Scientist: The target is a DUF4279 domain-containing protein from Bacteroidota: MKKDEQIVEIKFFDFEISHQSISKTLDIEPTGFWKKGETYTVGPIGKEKALIRNNSYWGFGVSRITNNSIGELIKEFIETIVTPRINEIKSISDKCHAEFGVVQYVYEGVNPGLHLNKNQIEILNKCGLSLDIDFYVLQEE

The starting nanobody, numbered sequentially, is: QVQLVESGGGLVQAGGSLRLSCAASGSEYTLYVMGWYRQAPGKQRELVAAINLYGQERYADSVKGRFTLSRDNAKNTVYLQMNSLKPEDTAVYYCNVQILGNYWGQGTQVTVSS

The predicted pose of the binder on its target:
Amino acid sequence: MKKDEQIVEIKFFDFEISHQSISKTLDIEPTGFWKKGETYTVGPIGKEKALIRNNSYWGFGVSRITNNSIGELIKEFIETIVTPRINEIKSISDKCHAEFGVVQYVYEGVNPGLHLNKNQIEILNKCGLSLDIDFYVLQEE
Amino acid sequence: QVQLVESGGGLVQAGGSLRLSCAASGSEYTLYVMGWYRQAPGKQRELVAAINLYGQERYADSVKGRFTLSRDNAKNTVYLQMNSLKPEDTAVYYCNVQILGNYWGQGTQVTVSS
């Protein structure tokens, strides 16, 4: 029986400062990044297409496979990662596009939905983070 | 609760080599970022090298070209190959896993004598 995959992350795009400066400011190494102008490949093997990154990206997130609520992960991520760094995140987000990302792959059962309480919303707003949500409900035969 | 088991370290003459390893276990999270930090007496802890699951690497300028970080994803193990060691590399080296917070190994002493 396949468990849900959950991802919670902070992401910055279109910044002019260095990736190292973001990492140093947050005291976090990114889980993913790219530089503007970097070439990347999309598409299936044998039909790859080369594209160019039209922006910069720096992201940090956590991922797990679990039957637990994604609300639990959101709470832990905000408390552990975001809340201690509100001013630092804001200093970056003032000068770029910044997101709090939530991704869930649901393989069995009903889509659990998403709930953020008033305090969580206020923290994200103080950080200058918009909310980006990707929920995928997948069915198995 | 991740557990980190470090090995390697020791005393070596300048110009020599050492290889550190760190195996992580017990995490419910995907271990995207693993690496090494170091702290010399009287100095702040500093990043030495980090590597993610996709093989993207970052090195401190002071070790670039001399140290190589590699990763065995199946074993959740990272290896730091330290070549051309200098007395300035003398420090306690800490394995690091970055998930919800930082997790640290106990540290291993590296001493480079002239």

Colleague: All structures and outcomes here are predicted rather than measured, and real binding may differ.

Scientist: The first step is Q56N. In CDR2, Q56 rests against target F33 and hydrogen-bonds to its backbone. What happens?

Colleague: Computed binding goes down sharply. N56 makes no lasting contact, probably because its amide is one methylene short of reaching.

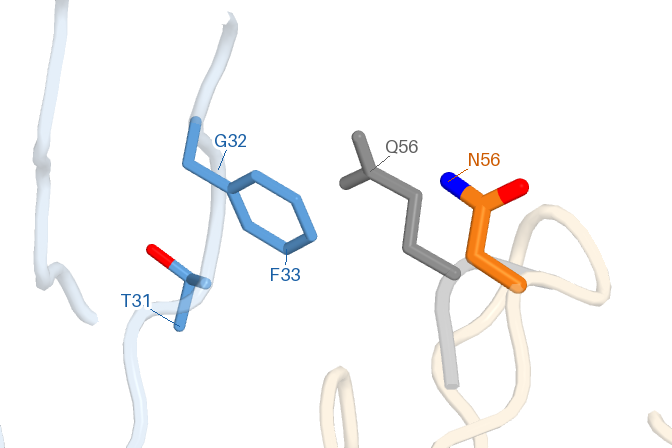
Q56N beside target T31, G32 and F33, with the old side chain gray, the new orange and target residues blue. In every panel, a dashed line is a polar contact in that particular model; the text follows the consensus of the predictions, so the two can differ.

Scientist: And N52L+R58T? N52 hydrogen-bonds to the backbone of target T31, and R58 forms a salt bridge with target E29.

Colleague: The pair is predicted to be very damaging. The pose shifts, with L52 against target T31 and both newcomers against F33. Added packing apparently cannot replace the polar links, though neither substitution is isolated.

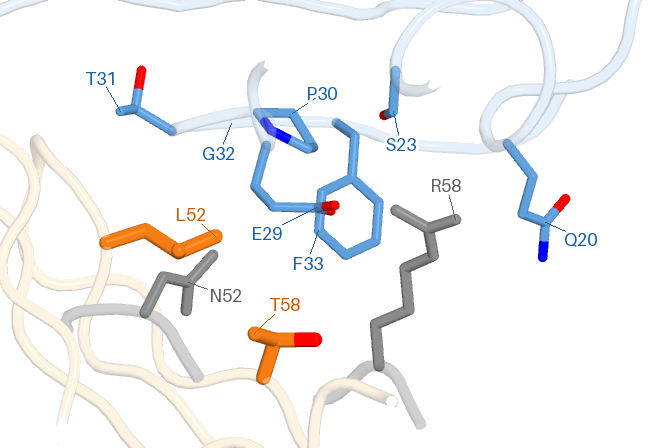
N52L+R58T with target E29, T31 and F33.

Scientist: What about Y29F in CDR1? Y29 lies on target V62, R64 and L73 and hydrogen-bonds to E76.

Colleague: It is predicted to bind better and becomes the best design so far. F29 keeps the packing without the hydrogen bond. Perhaps the hydroxyl costs more to desolvate than its bond repays.

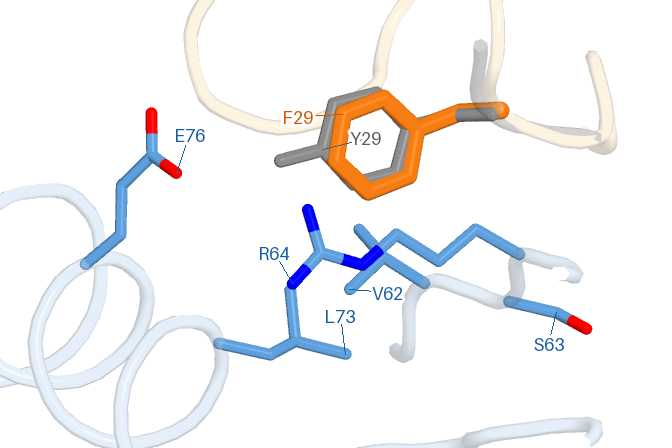
Y29F with target V62, R64, L73 and E76.

Scientist: Then F29Q, replacing that ring on target V62, R64 and L73?

Colleague: The predicted effect is strongly negative. The nanobody can no longer be placed reliably, suggesting this patch needs a hydrophobic partner.

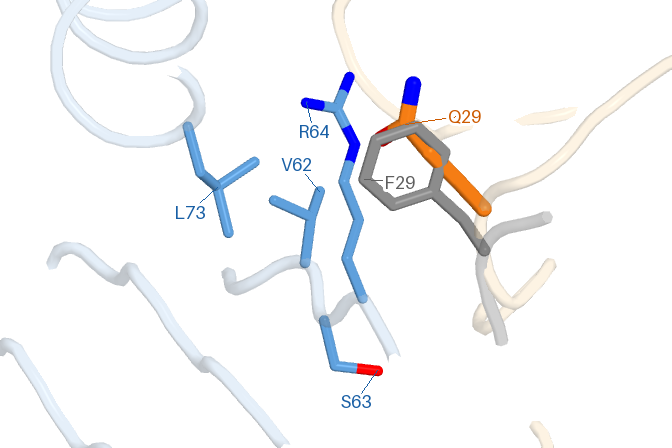
F29Q with target V62, R64 and L73.

Scientist: Next is A50V+L100K. A50 touches target E29, while L100 in CDR3 sits against target V62, E76 and F77.

Colleague: That design is predicted to bind far worse. V50 still touches target E29, and K100 trades leucine's packing for a salt bridge with target E76. Lost hydrophobic contact is a plausible cause, but valine may contribute.

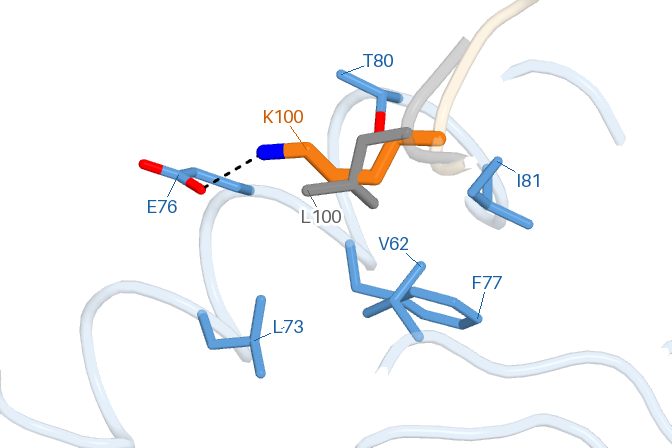
L100K with target V62, E76 and F77.

Scientist: How does L100N alone fare at target V62, E76 and F77?

Colleague: It is predicted to be very harmful, leaving no trustworthy pose. A small polar amide probably cannot cover the nonpolar surface as leucine does.

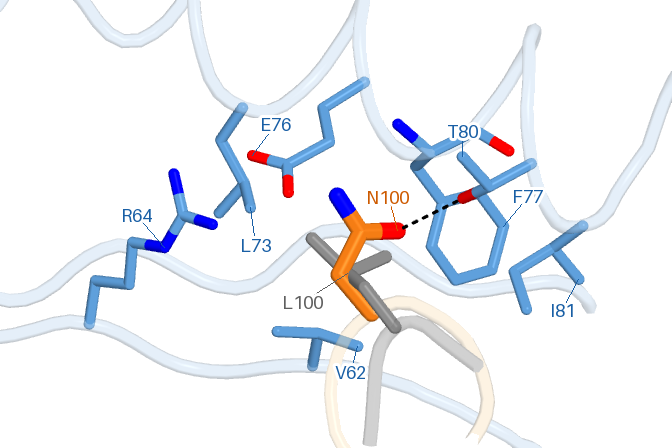
L100N with target V62, E76 and F77.

Scientist: And Q98K? In CDR3, Q98 contacts target I28, E29 and F60 and hydrogen-bonds to E29's backbone.

Colleague: Computed binding goes down. K98 still meets target I28 and F60, but loses the hydrogen bond and brings a positive charge near target R85, which likely repels it.

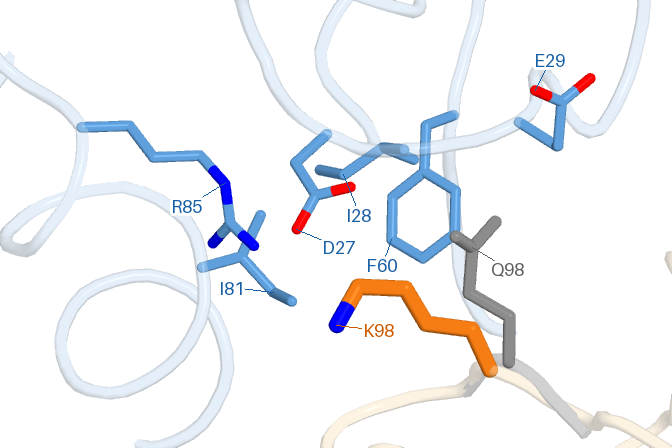
Q98K with target I28, E29, F60 and R85.

Scientist: What of L31I+Y32N in CDR1? L31 has no stable contact, and Y32 leans on target T31 and S63.

Colleague: The predicted effect is positive, so both join F29 in the best design so far. I31 makes no lasting contact, and N32 touches only target T31. Binder T30 gains a hydrogen bond to target S63, and binder N52 now packs against target T31. The loop may settle more snugly, but neither substitution can be credited alone.

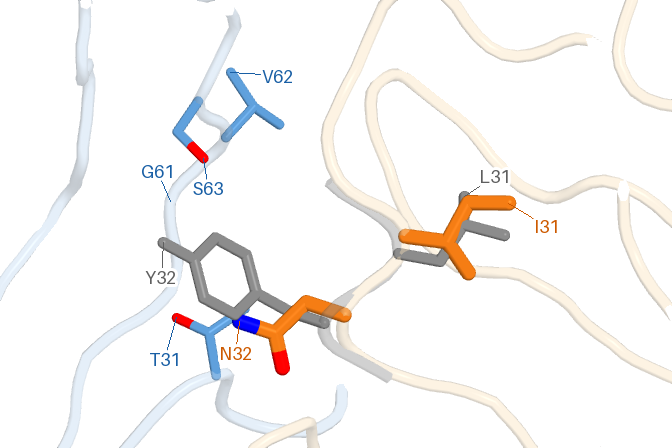
L31I+Y32N with target T31 and S63.

Scientist: Now R58H+L100D, where R58 pairs with target E29 and L100 covers target V62, E76 and F77?

Colleague: Computed binding falls steeply, and the pose is too uncertain to give contacts. Histidine probably weakens the salt bridge, while aspartate would put negative charge beside target E76.

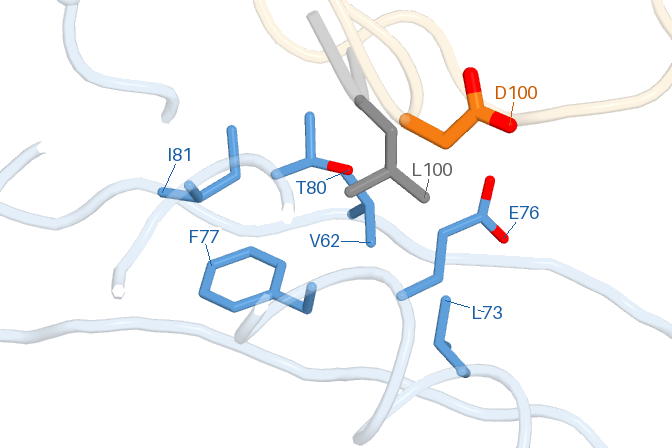
L100D, laid onto the earlier design's pose, with target V62, E76 and F77.

Scientist: What does Q56V do, given glutamine's packing and backbone bond with target F33?

Colleague: It is predicted to be highly damaging, with no dependable pose. Valine is short and its side chain cannot hydrogen-bond, again suggesting that this site needs an amide with reach.

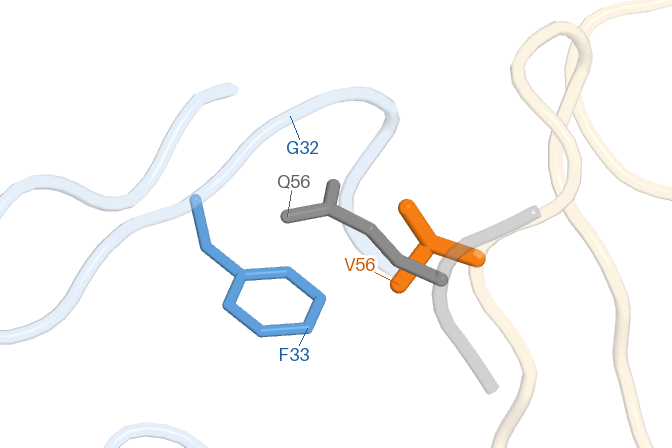
Q56V with target G32 and F33.

Scientist: And E57T next door? E57 has no consistent contact with the target.

Colleague: It is predicted to be helpful and is carried forward. T57 only grazes target F33, while binder N52 gains a hydrogen bond to the backbone of target P30. The benefit may be indirect, through how CDR2 sits.

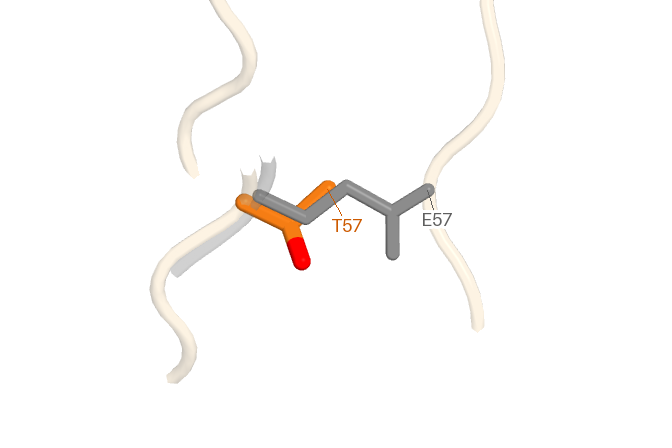
E57T, with no target residue close enough to be drawn.

Scientist: How about Y54N in the same loop? Y54 just brushes target T31.

Colleague: Computed binding is essentially unchanged, and Y54 stays. N54 lightly touches target T31 and G32, so this position seems peripheral.

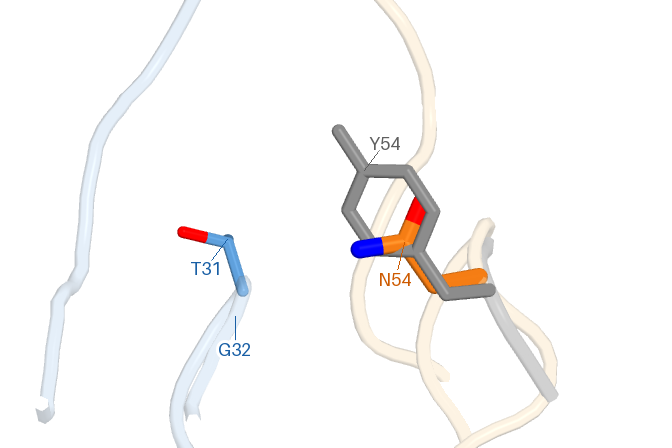
Y54N with target T31 and G32.

Scientist: Next comes R58V+L100N. R58 now touches target Q20 and bridges to E29, near the like charge of K24. L100 contacts target V62, E76, F77 and I81.

Colleague: The predicted effect is heavily negative. V58 meets target F33 instead, N100 only hydrogen-bonds to target E76, and binder Q98 loses its packing on target I28 and F60. L100N was already damaging alone, so valine's share is unclear.

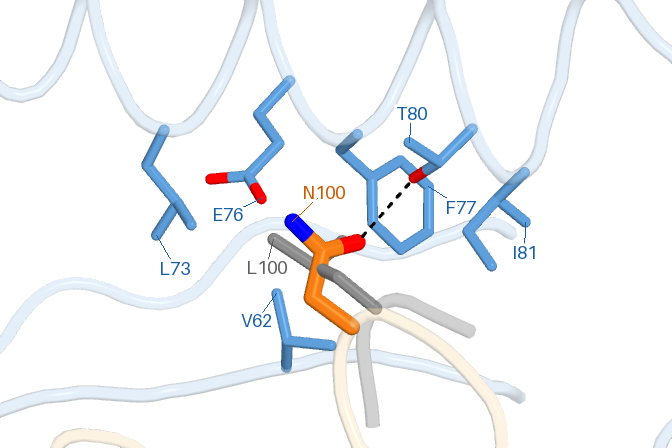
L100N with target V62, E76, F77 and I81.

Scientist: And E28Y+N32S in CDR1? E28 forms a salt bridge with target R64, and N32 touches target T31.

Colleague: This variant is predicted to bind worse. S32 keeps its contact, but Y28 hardly reaches target R64, and binder N52 loses its bond to target P30. The missing salt bridge may be responsible, though serine's effect is not separated.

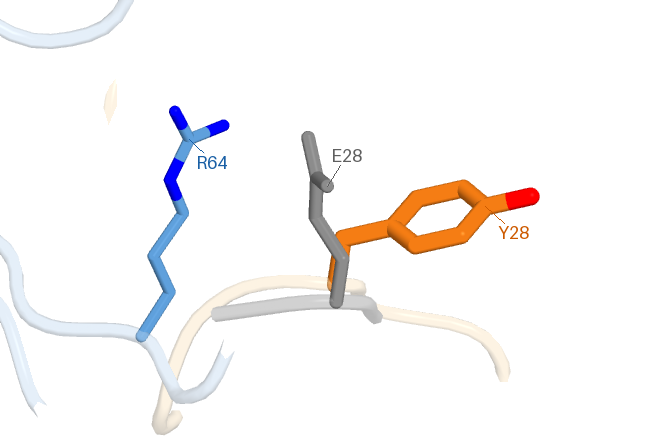
E28Y with target R64.

Scientist: What about N32Y+Q56E, with N32 on target T31 and Q56 bonded to the backbone of target F33?

Colleague: Together they are predicted to be very harmful. Y32 regains contact with target S63, and E56 touches target F33 without the hydrogen bond, perhaps because glutamate cannot donate one. Binder N52 also loses its bond to target P30 and its packing on T31. Either substitution could contribute.

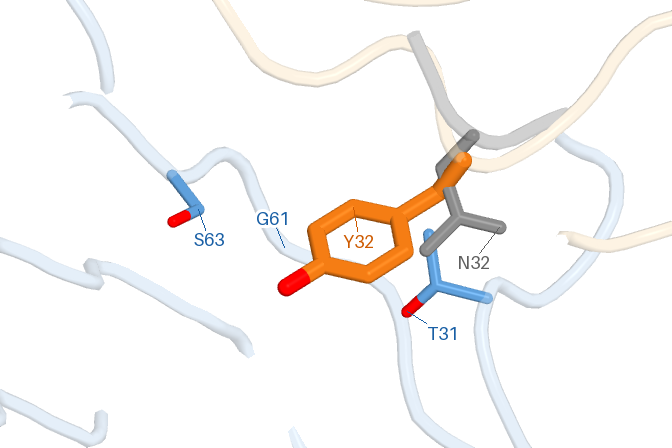
N32Y with target T31, G61 and S63.

Scientist: And Q98F, where glutamine meets target I28 and F60 and bonds to E29's backbone?

Colleague: It is predicted to be tolerated, with no clear gain, so Q98 stays. F98 lies against target I28, F60 and I81, and the extra hydrophobic contact may offset the lost hydrogen bond.

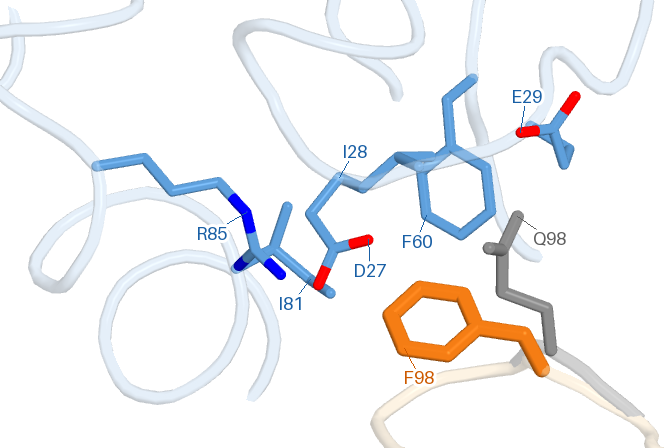
Q98F with target I28, F60 and I81.

Scientist: What happens with L100Y, where leucine covers target V62, E76, F77 and I81?

Colleague: Computed binding drops a long way. Y100 keeps those contacts, adds target T80 and hydrogen-bonds to E76, while binder N52 loses its bond to target P30. The contacts don't explain so large a drop, although the ring may be too bulky.

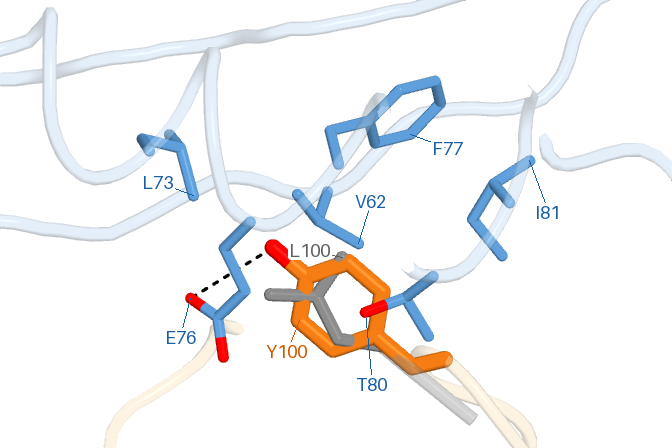
L100Y with target V62, E76, F77, T80 and I81.

Scientist: Which design is best overall?

Colleague: Y29F+L31I+Y32N+E57T, which has a confidently modelled interface and is predicted to bind far better than the start: QVQLVESGGGLVQAGGSLRLSCAASGSEFTINVMGWYRQAPGKQRELVAAINLYGQTRYADSVKGRFTLSRDNAKNTVYLQMNSLKPEDTAVYYCNVQILGNYWGQGTQVTVSS

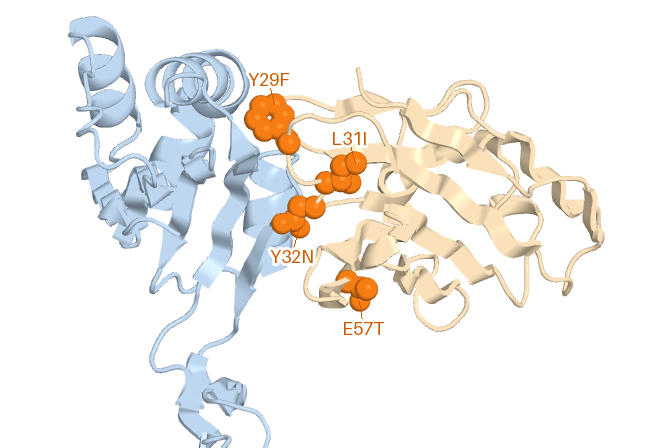
The final complex, with the target pale blue, the binder pale orange and the substituted side chains as orange spheres.

Scientist: So what does this target want from a binder?

Colleague: The predictions favor two hydrophobic anchors: phenylalanine at binder position 29, against target V62, R64 and L73, and leucine at 100, against target V62, F77 and I81. They also favor hydrogen bonds to the target's backbone, from binder T30 to S63, N52 to P30 and T31, and Q56 to F33. Binder E28 and R58 supply salt bridges to target R64 and E29 that seem worth keeping, though neither is changed alone. Binder position 98 accepts glutamine or phenylalanine, and the I31 and N32 pair and T57 appear to help their neighbors engage.

The substitutions predicted to be damaging show what to avoid in the binder: glutamine at 29, a shorter side chain at 56, positive charge at 98, and polar or bulkier residues at 100, even when they offer a new hydrogen bond.